# Mutating an antibody Fv against a Pleosporales DRBM domain-containing protein

Target: MTERTRTRREPLPNLRGEDETEIQLLTQLIESGAWMLSPLRPPTCVIGRIPPEEVTDGGPKYCVSLYSMGNGGVKGLDSGPKHGLTRKEALSKLLFQVETELGRMMITDKREKREREEVRDREERRAGGSGNN

Starting Fv, with heavy (HC) and light (LC) chains each numbered sequentially: VH: DVQLVESGGGLVQPGGSRKLSCAASGFTDDYYGSHWVRQAPEKGLEWVAYINYDGSYKYYADTVKGRFTISRDNPKNTLFLQMTSLRSEDTAMYYCARPNSESLILLGSRLVWGAGTTVTVSS VL: DIQLTQSPASLAVSLGQRVTISCRASESDGLPGFVEIQWYQQKPGQPPKLLIYAEKILASGVPARFSGSGSGTDFSLNIHPVEEDDIAMYFCQQEFGFRLTFGGGTKLEIK

The two are predicted to dock like this:
């Protein structure tokens, strides 16, 4: 017995695929990783469909991107968009990029870089400075 | 219309320093990262550096790491490249590039470029 | 770590002919199937202008005589028919980890 609502409705496409659980997991992994890259603004992974008139033969149908939503409005986090024929393909590209950037950050010692910048900012303020460059 | 304008180039001796600027106008916000890309005479394009929207992350090409520093002043919509210990191979047209913020879905794939500023390192 | 190898380095064709410019992504220790290829046109004295992104999507305002093809590691830019306005340098480009990589470029001239 199929669900009555789905079997009796007009032929609207099923926008959720058989891989919906996997799509949700990929999205959560991307957002969790991206949070570490920009903890000031929690990231949201958004999946878009490329408008049908923009879809080329054999070209991508989906795009994914990271945004930060907050009191200051919508911000892009520069981790997208990625494109694919499927949501999984597009999300996999974005996840791979996020994981690679996390690995790079862990190796590069982000803490020491931030501390140097904080010392510089204090010195500008002590100099009475609006010394923007 | 969105626009990026580089400045600060010129002739400099080996070992010298230069600070390039990139002024942005017409963008609806400053929430995106920016790149410096250079092109040596009769050569291709070479990525130089990246800075994210608030300056918390910076990345450099191996050829410039330790000598160049990217920075930004968001209130003034200005991107900078501080270059030190300049070498003859740093001679190039320097471009700034960043995403166009008019289309949230197409960000990252669609860079807007400035017209460039030339740095010549010669003795 | 991804290298983009373009060919040919230059070519000259007659107006109205078809041009195919190739770009190969090479990664000795990576996952090249994760790259997305953009194509740029650069006229003398001008910055690069985006033609195609994500291998096959035409940028706004770009004539339909430009098209992209390929997947995986081998990509192409096609121009048909070639017009005089198409005299330029052409570059393939990819972005990974906020780092940009460019092909070496292809100079297109009209005979």
């Amino acid at each position: 017995m199929t669900e009555r609502t789905r079997t009796r409705r007009e032929p609207l496409p099923n926008l959720r695929g058989e891989d919906e659980t996997e799509i949700q997991l990929l999205t959560q992994l991307i957002e969790s990783g991206a949070w570490m890259l920009s903890p000031l603004r929690p990231p949201t992974c958004v999946i878009g469909r490329i408008p049908p008139e923009e879809v080329t033969d054999g070209g991508p149908k989906y795009c994914v991107s990271l945004y930060s939503m907050g009191n200051g409005g919508v911000k892009g986090l520069d981790s997208g968009p990625k494109h694919g024929l499927t949501r999984k393909e597009a999300l996999s590209k974005l996840l791979f990029q996020v994981e690679t950037e996390l690995g790079r950050m862990m190796i590069t010692d982000k803490r020491e870089k931030r501390e140097r910048e904080e010392v510089r900012d204090r010195e500008e303020r002590r100099a009475g400075g609006s010394g923007n460059n | 219309d969105v626009q990026l304008v580089e400045s600060g180039g010129g002739l400099v001796q080996p070992g010298g320093s230069r600070k390039l600027s990139c002024a942005a106008s017409g963008f609806t916000d400053d929430y995106y990262g920016s790149h410096w890309v250079r092109q040596a005479p009769e050569k291709g394009l070479e990525w130089v550096a990246y800075i994210n929207y608030d300056g918390s992350y910076k990345y450099y090409a191996d050829t410039v790491k330790g000598r160049f520093t990217i920075s930004r002043d968001n209130p003034k919509n200005t991107l900078f490249l501080q270059m030190t210990s300049l070498r003859s191979e740093d001679t190039a047209m320097y471009y700034c590039a960043r995403p166009n913020s008019e289309s949230l879905i197409l960000l990252g794939s669609r860079l807007v470029w400035g017209a460039g500023t030339t740095v010549t390192v010669s003795s | 770590d991804i290298q983009l190898t373009q060919s040919p380095a230059s070519l000259a064709v007659s107006l109205g002919q078809r041009v195919t410019i190739s770009c190969r992504a090479s990664e000795s220790d990576g996952l090249p199937g994760f790259v997305e290829i953009q194509w740029y046109q650069q006229k003398p004295g001008q910055p690069p202008k985006l033609l195609i992104y994500a291998e096959k999507i035409l940028a706004s305002g770009v004539p339909a005589r430009f098209s992209g093809s390929g997947s995986g590691t081998d990509f192409s830019l096609n121009i048909h028919p070639v017009e005089e306005d198409d005299i330029a340098m052409y570059f393939c480009q990819q972005e990974f980890g906020f780092r940009l990589t460019f092909g070496g470029g292809t100079k297109l001239e009209i005979k």

All structures and binding changes here come from a computer model's assessment of each mutant's interface, not from measurement.

## 1. HC L104Y + HC G108V

Q: HC Leu104 lies against target Tyr67 and hydrogen-bonds to it through the backbone, while HC Gly108 grazes target Pro81. What does enlarging both do?

A: The pair is predicted to be neutral, so the starting design remains the template. Tyr104 has no stable partner, and Val108 still only grazes Pro81. Contacts gained and lost elsewhere may cancel.

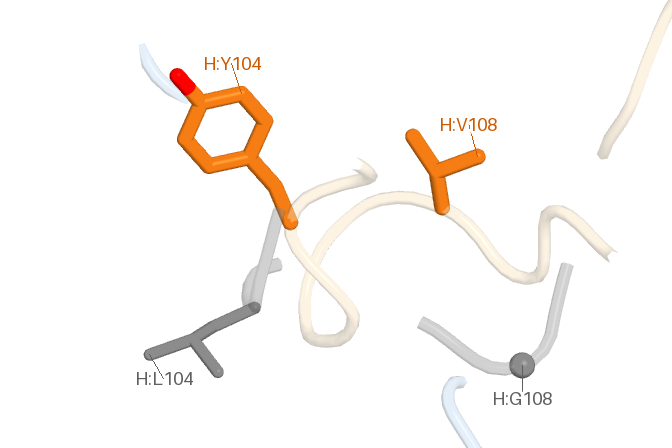
HC L104Y + HC G108V, with old side chains gray, new ones orange and no target residue (blue in these close-ups) near enough to draw. In every panel, a dashed line is a polar contact in that particular model; the text follows the consensus of the predictions, so the two can differ.

## 2. HC L104Y + HC S109R

Q: What if the mutation at HC Leu104, target Tyr67's neighbor, is paired with arginine at HC Ser109, which skims target Pro81?

A: This mutant ranks better and becomes the template. The pose shifts, and Arg109 hydrogen-bonds to the backbone of target Leu77, Asp78 and Gly80. Arginine's several donors suit a loop's exposed carbonyls, so it probably contributes more than Tyr104, which again lacks a stable contact.

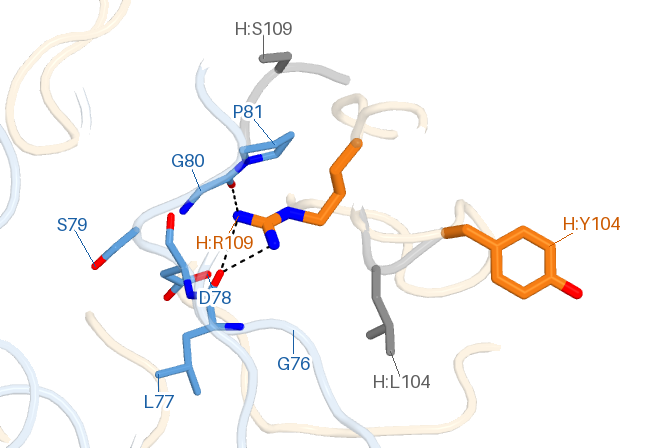
HC L104Y + HC S109R, with target residues Gly76 through Pro81.

## 3. LC I57T

Q: LC Ile57 in CDR-L2 rests on target Pro60. How does threonine compare?

A: It is expected to reduce affinity. Thr57 hardly reaches Pro60, suggesting that the proline ring needs a larger nonpolar partner.

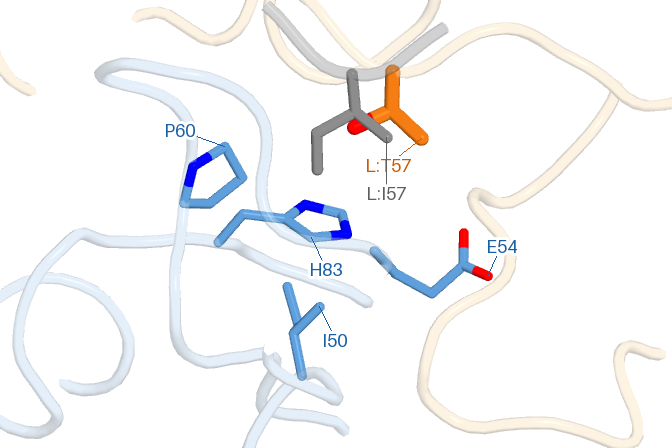
LC I57T, with target Ile50, Glu54, Pro60 and His83.

## 4. HC Y59K + LC A54R

Q: HC Tyr59 leans on target Arg104, and LC Ala54 sits against target His83. What happens when both become basic?

A: The predicted loss is large, and the model cannot place the Fv reliably. Lysine might repel Arg104, or arginine might crowd His83, but the two effects cannot be separated.

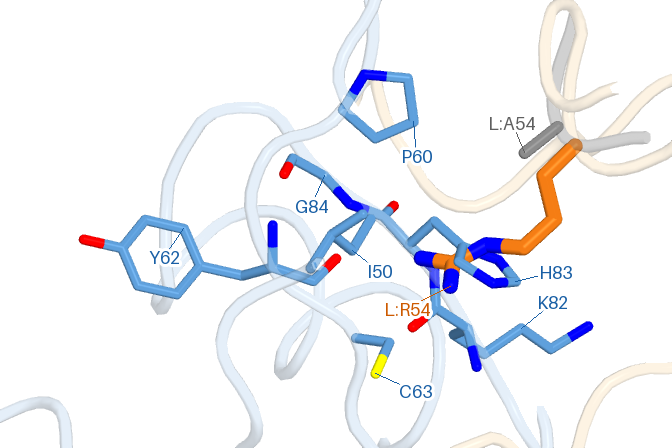
LC A54R overlaid on the template's pose, near target Pro60, Lys82 and His83.

## 5. HC Y32M + HC Y59I

Q: HC Tyr32 covers target Gly76, Leu77 and Asp78, hydrogen-bonding to the Gly76 backbone, and HC Tyr59 meets target Arg104. Do these rings matter?

A: Replacing them leaves the ranking about level, and the template stands. Met32 touches only Gly76, and Ile59 has no lasting contact, so both rings appear dispensable here.

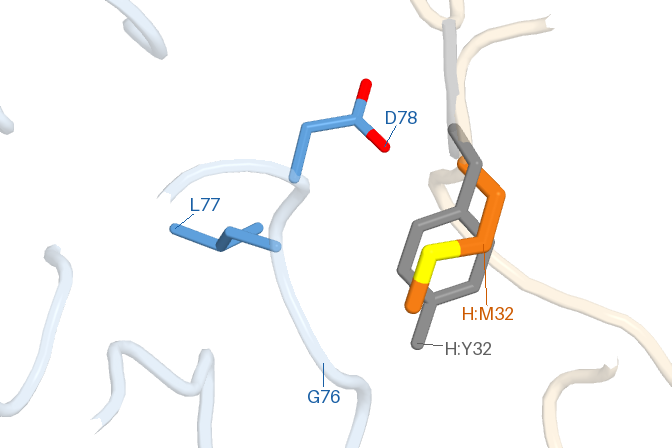
HC Y32M, with target Gly76, Leu77 and Asp78.

## 6. HC Y53S + LC F34P

Q: HC Tyr53 contacts target Pro39, and LC Phe34 contacts target Phe96. What follows from shrinking both?

A: The mutant is predicted to be deleterious. In a shifted pose, Ser53 hydrogen-bonds to target Asp78 and Pro34 still meets Phe96, but HC Tyr32 loses its hold on target Gly76 and Asp78. The new bonds may not repay the lost aromatic surface, or proline may distort CDR-L1.

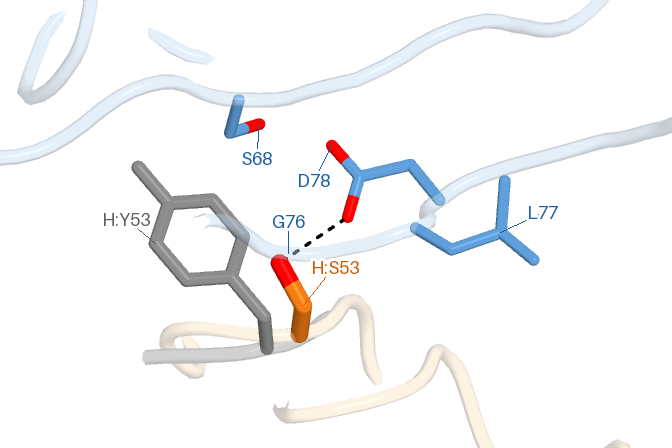
HC Y53S, with target Ser68, Gly76, Leu77 and Asp78.

## 7. LC L31M + LC E36L

Q: LC Leu31 touches target Phe96. LC Glu36 lies beside target Lys82, hydrogen-bonds to His83's side chain and backbone, and forms a salt bridge with Lys93. How do methionine and leucine fare?

A: They rank far worse, with no dependable pose. Glu36 is the likelier culprit, since leucine cannot reproduce its polar bonds, though neither mutation is tested alone.

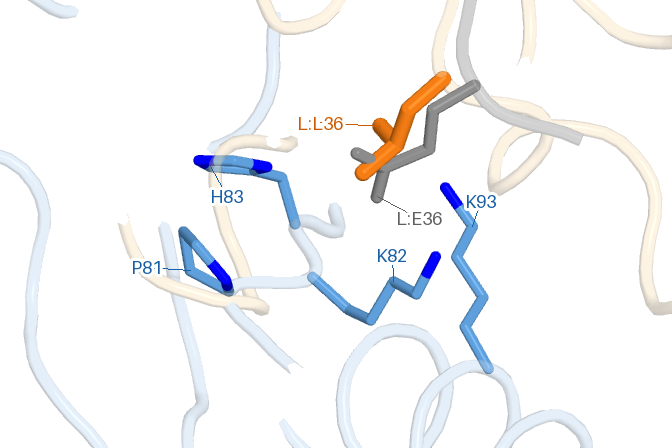
LC E36L overlaid on the template's pose, with target Pro81, Lys82, His83 and Lys93.

## 8. HC G55E

Q: HC Gly55 in CDR-H2 has no regular partner on the target. What does a negative charge do there?

A: Predicted affinity is essentially unchanged, and the mutation is not kept. Glu55 finds no partner either, which probably explains the indifference.

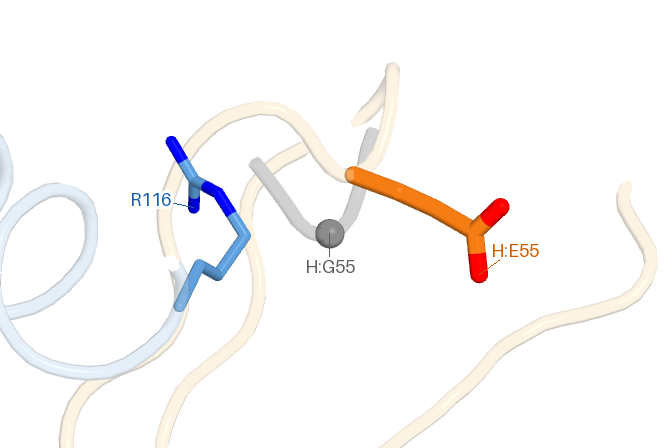
HC G55E, with target Arg116.

## 9. HC G108V

Q: HC Gly108 still only brushes target Pro81. What does valine do by itself on the current template?

A: It gives a predicted gain and is carried forward. Val108 hardly touches Pro81, but neighboring HC Leu107 gains a backbone hydrogen bond to target His83. Valine may restrict CDR-H3 to a useful shape. The effect seems to depend on context, since mutant 1, which lacks Arg109, shows no gain.

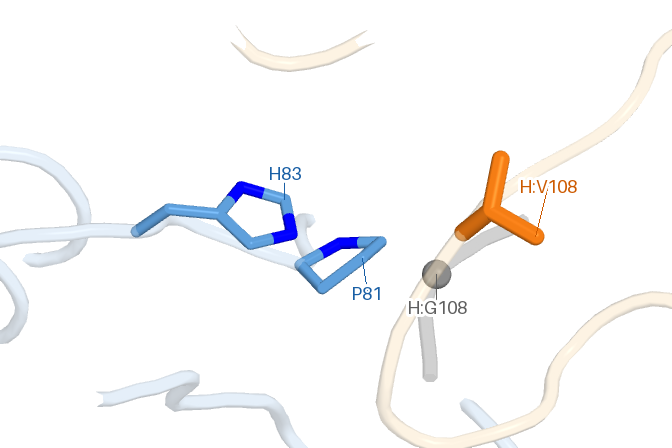
HC G108V, with target Pro81 and His83.

## 10. HC Y59F + HC Y104K

Q: HC Tyr59 lies along target Arg104, and HC Tyr104 now reaches target Gly76. What comes of phenylalanine and lysine?

A: The combination is predicted to be neutral and is set aside. Phe59 preserves the Arg104 contact, while Lys104 merely skims target Tyr67 and Val74. Neither tyrosine hydroxyl seems important.

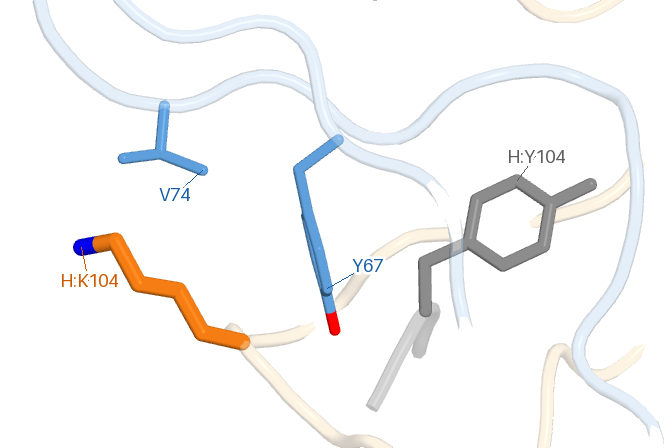
HC Y104K, with target Tyr67 and Val74.

## 11. HC Y50L + HC Y57F

Q: HC Tyr50 grazes target Asp78, and HC Tyr57 rests against target Met105 and Asp109. What do two nonpolar replacements do?

A: Affinity is expected to fall. Leu50 still grazes Asp78, but Phe57 moves to target Leu37, Ser38 and Pro39, and HC Tyr32 loses contacts. Tyr57's hydroxyl may help keep it by the target helix, although Y50L could also be responsible.

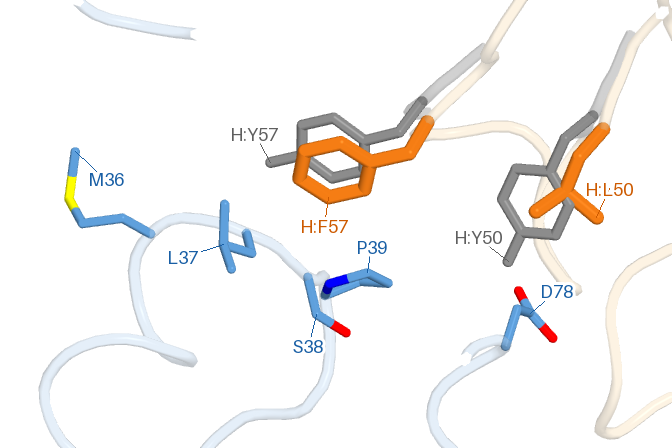
HC Y50L + HC Y57F, with target Met36 through Pro39 and Asp78.

## 12. HC R109Q

Q: HC Arg109 now forms a salt bridge with target Asp78 and hydrogen-bonds to its backbone. Can glutamine stand in?

A: This mutant ranks worse. Gln109 only lies against target Pro81, the pose shifts, and HC Leu107 loses its bond to target His83. Arginine's charge and reach probably anchor CDR-H3, which fits mutant 2.

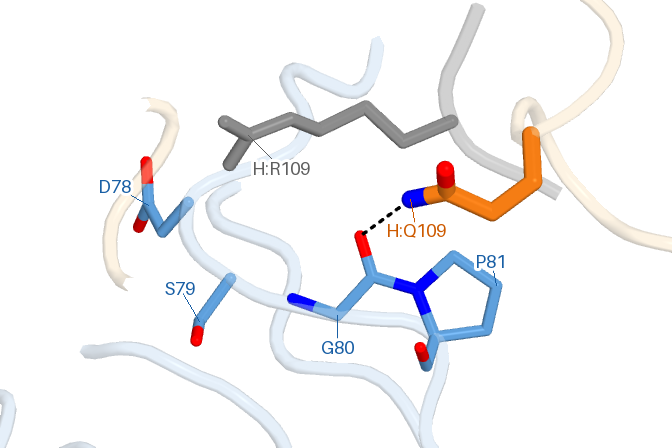
HC R109Q, with target Asp78 through Pro81.

## 13. HC Y57A + HC Y104S

Q: HC Tyr57 contacts target Met105 and Asp109, while HC Tyr104 contacts target Gly76. What if both become small?

A: The result is a predicted loss. Neither new residue holds a contact, and the pose moves. Because position 104 accepts lysine in mutant 10, losing Tyr57 is the more plausible cause.

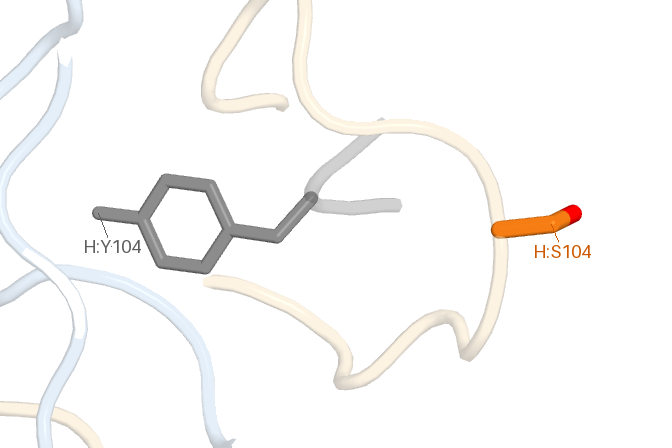
HC Y104S, with no target residue near enough to draw.

## 14. HC L107F + LC F98K

Q: HC Leu107 touches target Ile50 and Cys63, with a backbone bond to His83. LC Phe98 lies on target Glu101 and Met105. What do phenylalanine at 107 and lysine at 98 bring?

A: The pair is predicted to be beneficial and becomes the template. Phe107 keeps the His83 bond and spreads over target Gly48, Cys63, Val64, Ser65 and Tyr67. Lys98 forms salt bridges with target Asp78 and Glu101. A broad ring suits the strand surface and a cation suits the two acids, so either or both may contribute.

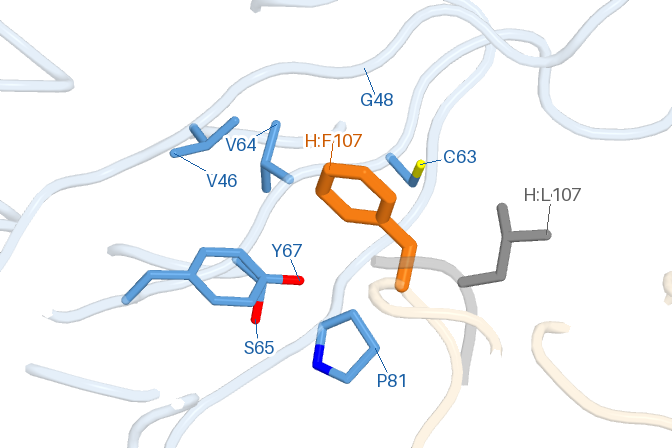
HC L107F, with target Val46, Gly48, Cys63, Val64, Ser65, Tyr67 and Pro81.

## 15. LC E95G

Q: LC Glu95 sits near the like-charged target Glu101. What does removing its side chain do?

A: It is expected to reduce affinity sharply, and no trustworthy pose emerges. The contacts do not explain this. Glycine may loosen CDR-L3, or Glu95 may support the loop from within.

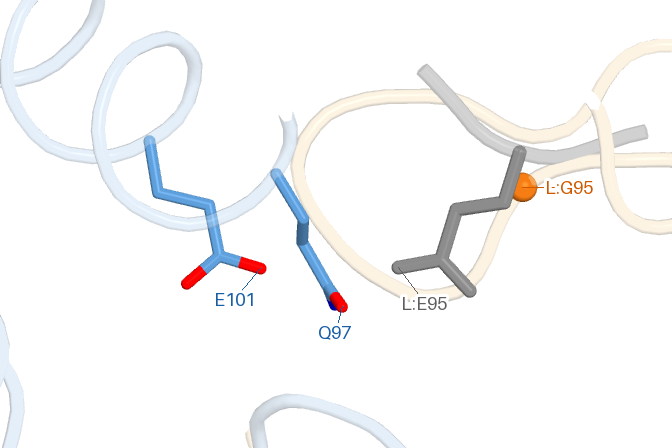
LC E95G overlaid on the template's pose, with target Gln97 and Glu101.

## 16. HC Y32F + HC Y59W

Q: HC Tyr32 hydrogen-bonds to the target Gly76 backbone and touches Leu77 and Asp78. HC Tyr59 meets target Arg104 and Thr108. How do other aromatics compare?

A: They rank about the same, so the template stays. Phe32 gives up the hydrogen bond but keeps the other contacts, while Trp59 stays on Arg104 and hydrogen-bonds to Thr108. Both positions again look tolerant.

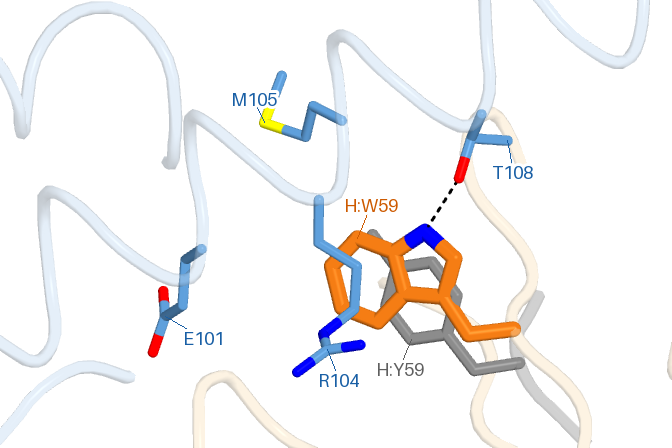
HC Y59W, with target Glu101, Arg104, Met105 and Thr108.

## What this target wants

Mutant 14 is the best design, ranking far better than the start with a confidently predicted interface. It carries HC L104Y + HC L107F + HC G108V + HC S109R + LC F98K.

Final sequence: VH: DVQLVESGGGLVQPGGSRKLSCAASGFTDDYYGSHWVRQAPEKGLEWVAYINYDGSYKYYADTVKGRFTISRDNPKNTLFLQMTSLRSEDTAMYYCARPNSESYILFVRRLVWGAGTTVTVSS VL: DIQLTQSPASLAVSLGQRVTISCRASESDGLPGFVEIQWYQQKPGQPPKLLIYAEKILASGVPARFSGSGSGTDFSLNIHPVEEDDIAMYFCQQEFGKRLTFGGGTKLEIK

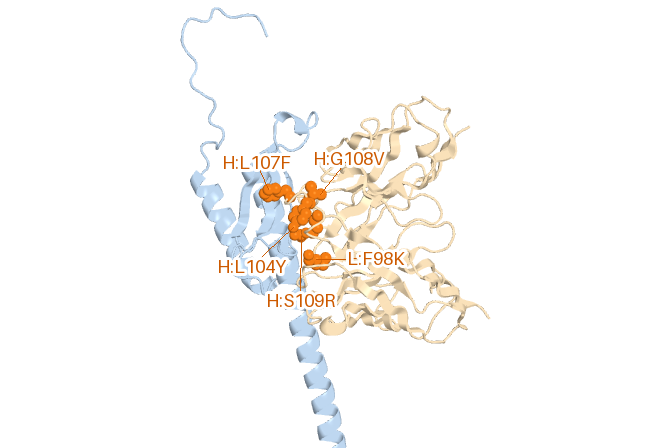
The final complex, with the target pale blue, the binder pale orange and mutated side chains as orange spheres.

The predictions favor positive side chains around the target's Asp78 loop: arginine at HC 109 and, on paired evidence, lysine at LC 98, which also reaches target Glu101. They favor a broad hydrophobic residue at HC 107 over the target's strands, supported by valine at HC 108, and isoleucine over threonine at LC 57 against target Pro60.

Paired mutants also argue for keeping LC Glu36 at target His83 and Lys93, a small LC 54 beside His83, and HC Tyr57 at target Met105 and Asp109. HC 32, 55, 59 and 104 tolerate several of the changes tried, without a clear gain.

The predictions disfavor shrinking HC Tyr53 and LC Phe34 together, making HC 59 and LC 54 both basic, and replacing LC Glu95 with glycine, however unfavorable its charge may look.